# Substitutions in a nanobody against a Deinococcus RimI-like enzyme

The starting design is a 122-residue nanobody that sits against a helix and adjoining loop of its target, a ribosomal protein S18 acetylase RimI-like enzyme from Deinococcus.

Target sequence: MTDAALPPHCTLRSATSSDAALLARFRALMFQDMGAPLEDGTEAFWAAHFSGAVAEGGYRAVIAEVSGEAVACAGLMVFPTIPTPGDPSGRRAHIQGVYTVPEQRGRGLASAVTRAALRLAQAEGIGSANLNASVMGAGVYERMGFTPAKAPEYRLNLREATL

Starting nanobody: EVQLQASGGGFVQPGGSLRLSCAASGSISSLPVVGWFRQAPGKEREFVSAILTRGSDTSYYADSVKGRFTISRDNSKNTVYLQMNSLRAEDTATYYCAPIKAGFKRSAYDYWGQGTQVTVSS

The two are predicted to dock like this:
């Protein structure tokens, strides 16, 4: 991966399970920024989840640091799929949890951590990646080579559905 | 299903200390997160502290208890502890330990077991 587009004193690294608390904190801050209040204890539960998921390889993450302090991350969830001729890898990646602390926004860090996560997936032979783009982020992802889905996604809330 | 039982409450003067225990009926590590909660009369149950039971023992605290309370665990004894120092009258409550589940509100469906009473008064 190239660091030529990174801000001064910025480095990228892969997360390990010892970063679980950091990943949980960034997820909590992301939800707070979206105006979604969280019950106390949710961050602890996410930290436990990330500790297991990173250790087992189901979740990967890239962390950006400025002067040794973590300031941004992007997550990569890896799913098994049935191999196809177009993608024999039998795995698909979903980018999520892209977060940059407010004081470091507008410096290309979200793009940098997302590209680094995609390179990790590519190096592992994962054949495809997807994400849900915010309105503000769509242009960034299109410049990375993402294309919009041709048809809308339909969702059903099974916790509330009567079937 | 692993059951959790809080104990160790009592009467203490302001500035005093108590240590609460949360004993599990089986392996504590089967519960990814264990939390302490408290409820004073006429108030809603509130979060006090939480600890991861596997790997890192990363701990979380409500702002009102940071610096005074310390959560810990001993997996060989299947127990989580809450060391409470510099106790204040507003810490008076029934204390409960319970598993923490993200995405679920604490509701009538959650079984909390018996609590342990902590009373701080002069």
């Amino acid at each position: 991966m190239t660091d030529a587009a990174l801000p001064p004193h910025c480095t990228l690294r892969s997360a390990t399970s010892s970063d679980a608390a950091l990943l949980a904190r960034f997820r909590a801050l992301m939800f707070q920024d979206m105006g979604a209040p969280l019950e106390d204890g949710t961050e602890a539960f996410w930290a436990a989840h990330f500790s297991g998921a990173v250790a087992e390889g189901g979740y990967r993450a890239v962390i950006a640091e400025v002067s040794g302090e973590a300031v941004a991350c992007a997550g990569l969830m890896v799913f098994p799929t049935i191999p196809t001729p177009g993608d024999p890898s039998g795995r698909r990646a979903h980018i999520q949890g892209v977060y940059t602390v407010p004081e470091q926004r507008g410096r290309g860090l979200a793009s940098a951590v997302t590209r680094a996560a995609l390179r990790l997936a590519q190096a592992e032979g994962i054949g495809s990646a997807n994400l849900n783009a915010s309105v503000m982020g769509a242009g960034v992802y299109e410049r990375m080579g993402f294309t919009p889905a041709k048809a809308p996604e339909y969702r059903l809330n099974l916790r509330e559905a009567t079937l | 299903e692993v059951q959790l039982q809080a104990s160790g409450g009592g009467f203490v003067q302001p500035g005093g200390s108590l240590r609460l225990s949360c004993a599990a009926s089986g392996s504590i590590s089967s519960l990814p997160v264990v939390g302490w909660f408290r409820q004073a009369p006429g108030k809603e149950r509130e979060f006090v502290s939480a600890i991861l039971t596997r790997g890192s023992d990363t701990s979380y605290y409500a702002d009102s208890v940071k610096g005074r309370f310390t959560i810990s665990r001993d997996n060989s004894k299947n127990t989580v502890y809450l060391q409470m120092n510099s106790l204040r009258a507003e810490d008076t409550a029934t204390y409960y330990c319970a598993p923490i589940k993200a995405g679920f509100k604490r509701s009538a469906y959650d079984y909390w077991g018996q609590g342990t009473q902590v009373t701080v008064s002069s």

Numbering runs sequentially along each chain, without an antibody scheme. On the target's alanine-rich helix, Ala44 meets the binder's Val33 (CDR1), Ala47 and Ala48 meet Leu52 (CDR2), Phe45 meets Ala102 (CDR3), and Glu43 and Ala44 meet framework Tyr60. The binder's Phe47, Ile100 and Lys105 cover the target loop from Glu39 to Gly41. All structures and effects on binding here are computed, not measured. Each candidate is built on the best design so far, called the baseline.

1. Pro32Tyr replaces a CDR1 proline that only grazes target Ala48. Against the target, this candidate is predicted to perform worse than the starting design. It has no reliable binding pose, so contacts cannot explain the loss, though tyrosine may be too bulky here.

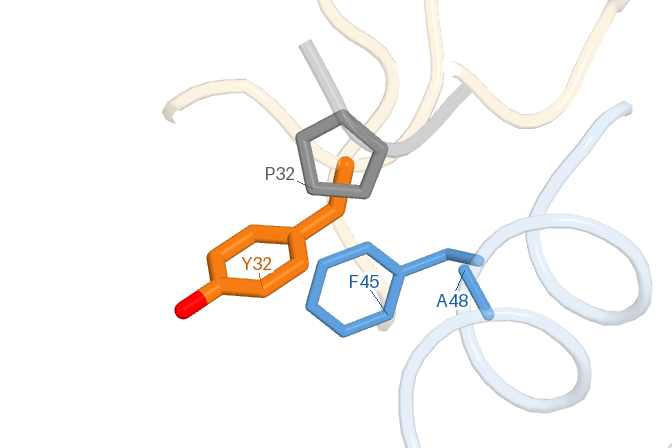
Pro32Tyr near target Phe45 and Ala48, with the old side chain gray, the new one orange and target residues blue. Dashes in these pictures mark polar contacts in a single prediction; the description keeps to bonds found in a majority of the models.

2. Val33Leu lengthens the CDR1 side chain resting on target Ala44. Relative to the baseline, it weakens the modelled interaction. The nanobody cannot be placed with confidence, perhaps because the longer branch holds it off the helix.

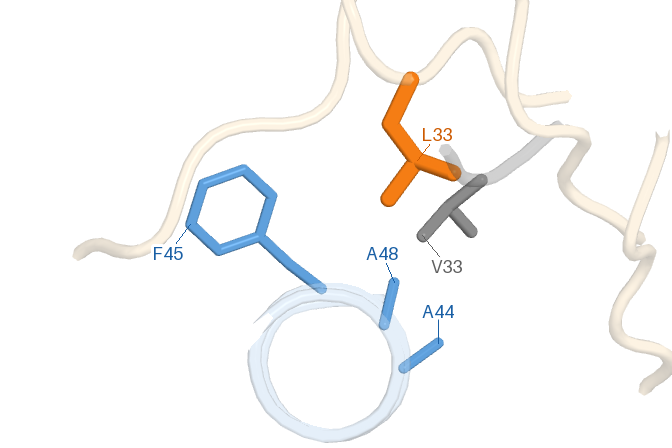
Val33Leu with target Ala44, Phe45 and Ala48.

3. Gly103Tyr adds a side chain at a CDR3 position that has no consistent target contact. In this candidate, predicted binding is stronger than in the baseline, and Tyr103 is carried forward. The ring lies against target Phe45, and the nanobody shifts. Binder Leu52 gives up its packing on the helix, Val33 moves from target Ala44 to Ala47 and Ala48, and Phe47 takes up Ala44. Binder Ala62 and Asp63 reach target Asp40, the latter through a backbone hydrogen bond. Aromatic packing and the new seating may both contribute.

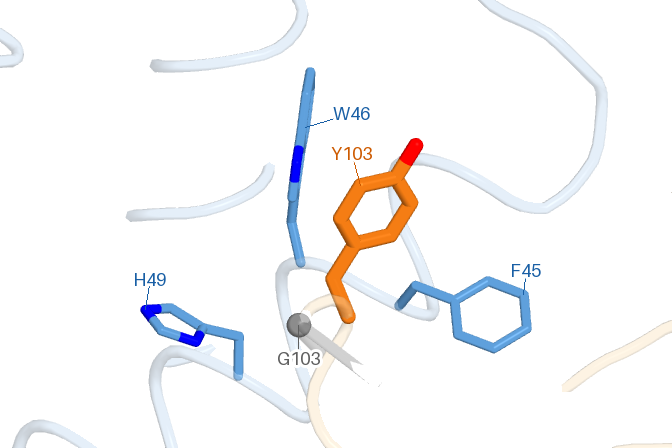
Gly103Tyr with target Phe45, Trp46 and His49, the old binder superposed on the new pose.

4. Tyr103Ile exchanges that ring on target Phe45 for a branched aliphatic group. The candidate is expected to bind less strongly, so tyrosine stays. Isoleucine touches target Thr42, Phe45 and Trp46 and makes a backbone hydrogen bond to Thr42, but binder Val33 and Leu52 slide back to their starting partners. The overall seating seems to matter more than these local gains.

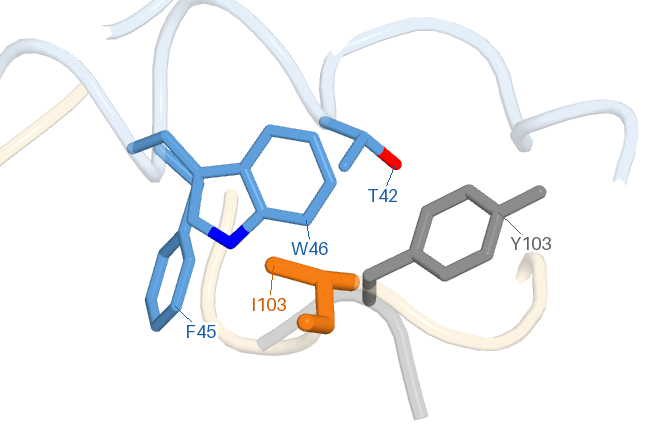
Tyr103Ile with target Thr42, Phe45 and Trp46, the old binder superposed on the new pose.

5. Thr58Leu alters a CDR2 residue that brushes target Ala21, on another helix. Against the target, its computed performance is worse than the baseline's. Leucine does settle on Ala21, but the nanobody again slips toward its starting position. A larger hydrophobic group may win this peripheral contact at the expense of the central fit.

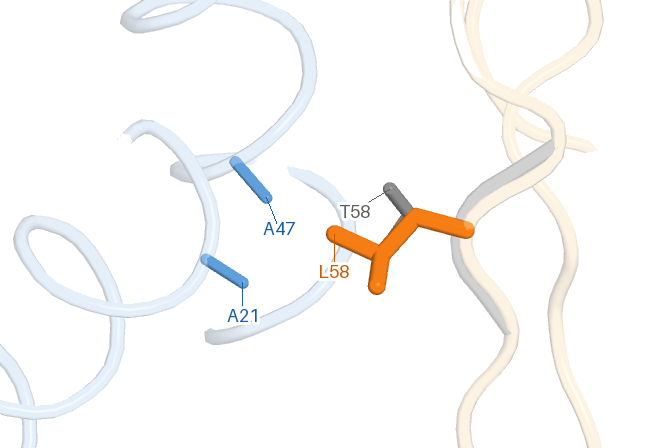
Thr58Leu with target Ala21 and Ala47, the old binder superposed on the new pose.

6. Thr58Asn puts an amide at the same glancing contact with target Ala21. It leaves the predicted interaction about as strong as the baseline's, and threonine is retained. Asparagine rests on Ala21 without moving the nanobody, suggesting that a small polar residue is tolerated here.

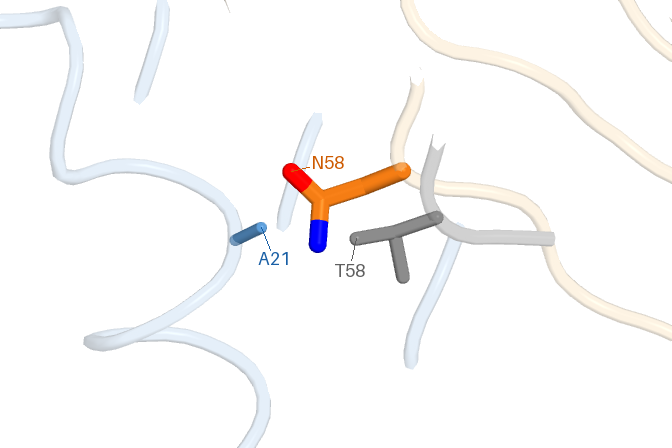
Thr58Asn beside target Ala21.

7. Val33Phe introduces an aromatic ring where valine now meets target Ala47 and Ala48. In this candidate, modelled binding is far weaker than in the baseline. No dependable pose emerges. The alanines presumably form a shallow surface with no pocket for a ring.

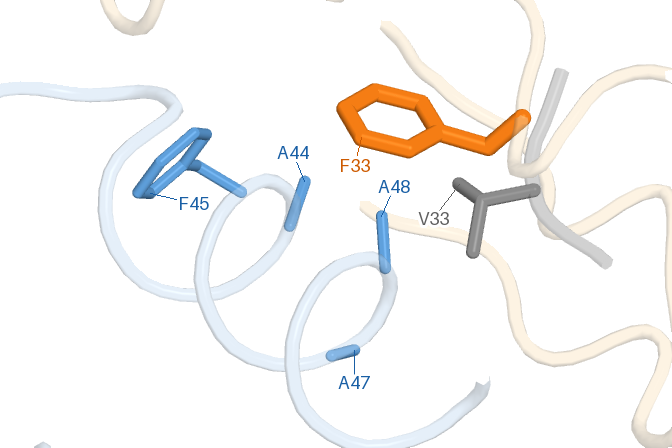
Val33Phe with target Ala44, Phe45, Ala47 and Ala48.

8. Val33Tyr replaces the same valine, over target Ala47 and Ala48, with a hydroxyl-bearing ring. The candidate is expected to bind much less strongly than the baseline. Its placement is also uncertain, and a polar tip probably does nothing to relieve crowding.

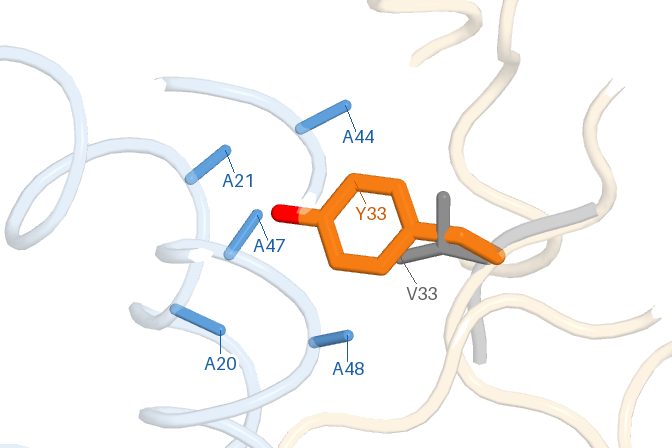
Val33Tyr superposed on the earlier pose, with target Ala20, Ala21, Ala44, Ala47 and Ala48.

9. Ala102Leu enlarges a CDR3 residue that currently touches target His49. Against the target, it is predicted to perform on par with the baseline, which keeps alanine. Leucine reaches target Thr42 and Phe45, but the pose shifts and binder Phe47 loses target Gly41 and Ala44. The gains and losses plausibly cancel.

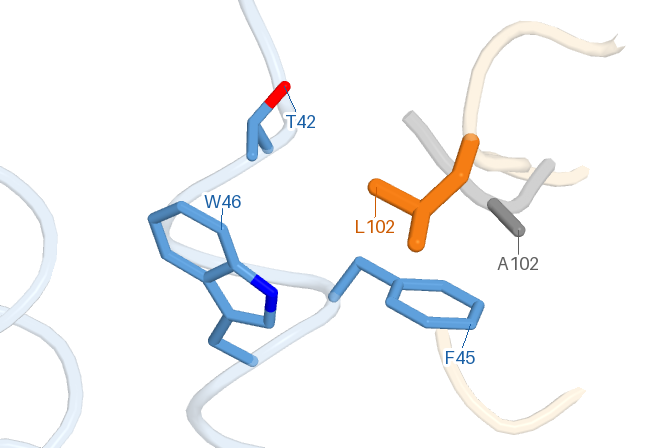
Ala102Leu with target Thr42, Phe45 and Trp46, the old binder superposed on the new pose.

10. Phe104Val shrinks a CDR3 side chain that makes no persistent contact with the target. Relative to the baseline, it greatly weakens the computed interaction. No well-defined complex results, which the baseline's contacts do not explain. The ring may help hold CDR3 in shape.

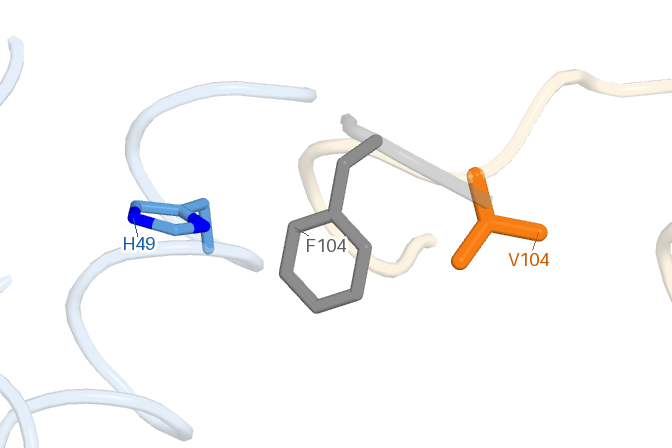
Phe104Val superposed on the earlier pose, with target His49.

11. Pro32His changes the CDR1 proline, which now rests against target Ser51. In this candidate, predicted binding is stronger than in the baseline, and His32 is kept alongside Tyr103. Histidine contacts target Ala48 and Ser51 and hydrogen-bonds to the serine. Binder Lys101 gains target Phe45, and Phe104 gains Gly41 and Thr42, while binder Ala62 and Asp63 release target Asp40 and Phe47 leaves Ala44. A compact polar ring appears to suit this end of the helix. Tyrosine was tried on a different baseline, so size may not be the only difference.

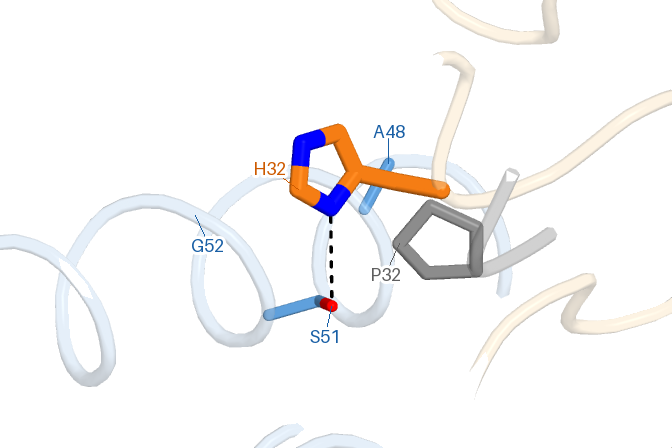
Pro32His with target Ala48, Ser51 and Gly52.

12. Val33Ile adds a single carbon to the side chain on target Ala47 and Ala48. The candidate is expected to bind far less strongly than the baseline. Isoleucine sits on Ala44 and Ala48 instead, and binder His32, Lys101 and Phe104 lose target Ala48, Phe45 and Thr42, respectively. Together with the other enlargements here, this suggests there is room for valine and little more.

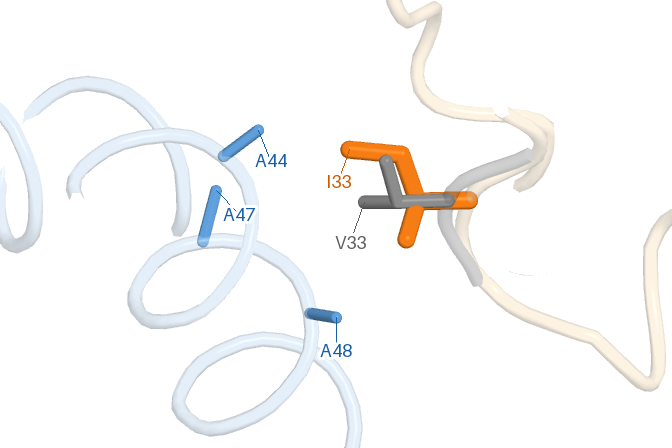
Val33Ile with target Ala44, Ala47 and Ala48.

13. Phe104Met puts a flexible chain in place of a ring that now covers target Gly41, Thr42 and Phe45. Against the target, its modelled performance falls below the baseline's. Methionine only skims Phe45, and binder His32, Val33 and Lys101 also lose contacts. As with valine, hydrophobicity alone seems a poor replacement for a broad, rigid ring.

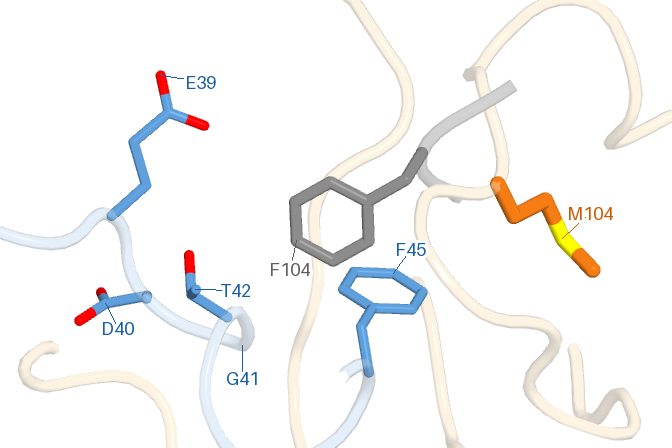
Phe104Met with target Glu39, Asp40, Gly41, Thr42 and Phe45.

14. Leu52Ser places a small polar group in CDR2, where leucine lightly touches target Ala21 and Ala47. It makes the predicted interaction much weaker than the baseline's. No convincing pose remains, a larger effect than such slight contacts explain. Leucine may support the neighbouring loops or shield the interface edge from water.

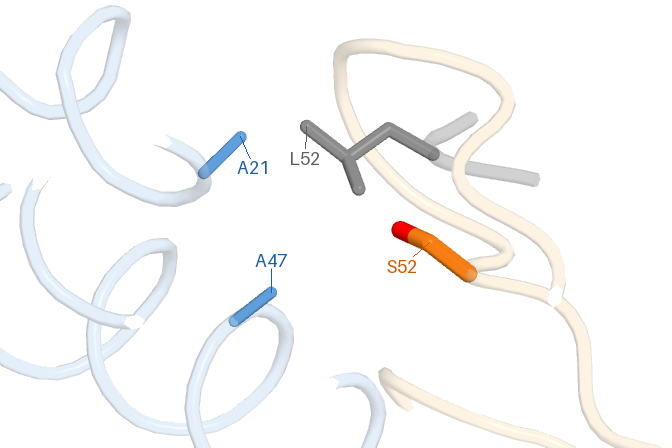
Leu52Ser with target Ala21 and Ala47.

15. Thr58Ile keeps the branching but removes the hydroxyl of a residue now seated on target Ala21. In this candidate, computed binding is far weaker than in the baseline. Isoleucine holds Ala21, but the nanobody moves toward its starting position, and binder His32 loses target Ala48 and Ser51, hydrogen bond included. Like leucine, it seems to encourage a less favorable seating.

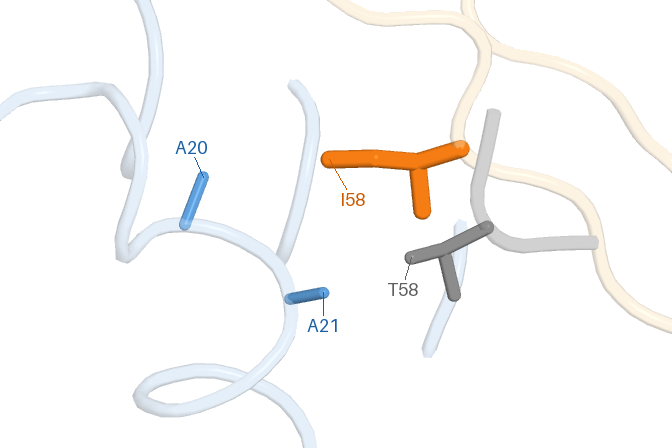
Thr58Ile with target Ala20 and Ala21.

16. Ile100Phe brings a ring to the CDR3 position now lying against target Ala44 and Phe45. The candidate is expected to bind less strongly than the baseline. Phenylalanine keeps those partners, and binder Ala62 and Asp63 return to target Asp40, bringing like charges close. Binder His32, Val33 and Lys101 meanwhile lose contacts along the helix, so the extra bulk may be prying them away.

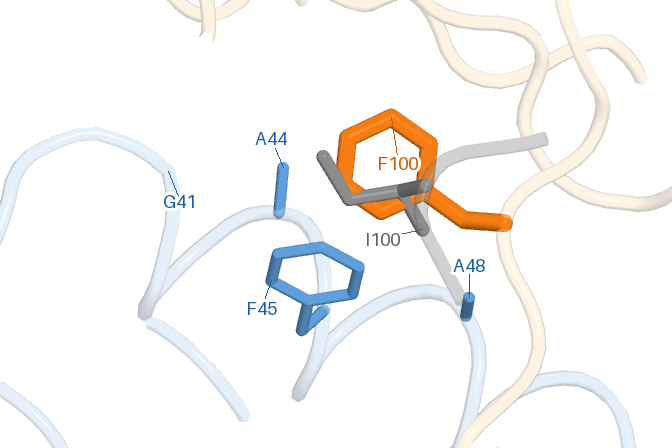
Ile100Phe with target Gly41, Ala44, Phe45 and Ala48.

17. Lys101Gly removes a long, charged CDR3 side chain that leans on target Phe45 and Ala48. Against the target, this candidate is predicted to outperform the baseline, and the substitution is kept. Glycine scarcely reaches Phe45, so new contacts do not explain the gain. It may let the loop relax, or avoid the cost of holding a charge beside a nonpolar surface.

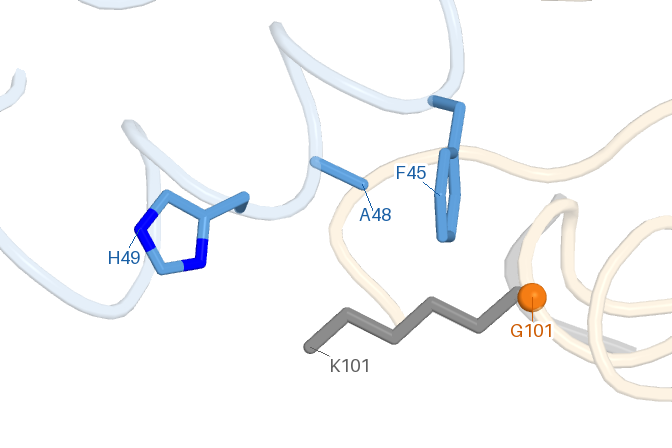
Lys101Gly with target Phe45, Ala48 and His49.

The best design overall combines Pro32His, Lys101Gly and Gly103Tyr. It has a confidently modelled interface and is predicted to bind far better than the start.

Final nanobody: EVQLQASGGGFVQPGGSLRLSCAASGSISSLHVVGWFRQAPGKEREFVSAILTRGSDTSYYADSVKGRFTISRDNSKNTVYLQMNSLRAEDTATYYCAPIGAYFKRSAYDYWGQGTQVTVSS

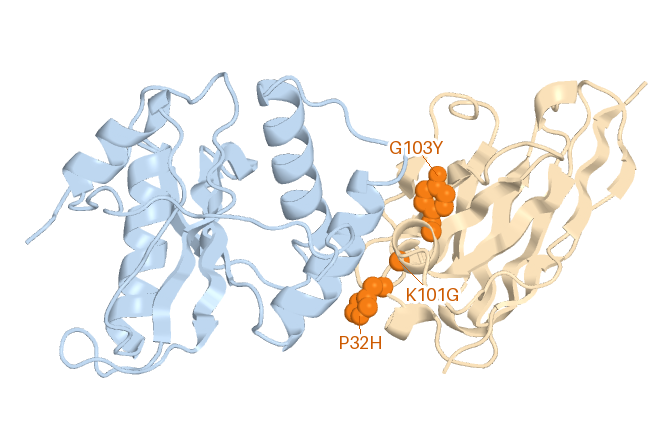
The final complex, with the target pale blue, the binder pale orange and the side chains that differ from the start as orange spheres.

The predictions favor a binder that lies close against this target's alanine-rich helix. That calls for compact aliphatic side chains at the centre: Val33 on target Ala47 and Ala48, and Ile100 on target Ala44 and Phe45. The binder's rings surround them, with Phe47 on target Asp40 and Gly41, Tyr60 on target Glu43, Ala44 and Ala47, and Phe104 across the loop and target Phe45. Polar binder residues suit the edges, where His32 hydrogen-bonds to target Ser51 and Thr58 meets target Ala21. The predictions also favor Leu52, Gly101 and Tyr103, although none is a main contact in the final complex. They argue against enlarging binder positions 33 or 100, putting a larger hydrophobic group at 58, removing the ring at 104, or adding a local contact that draws the nanobody back toward its starting position.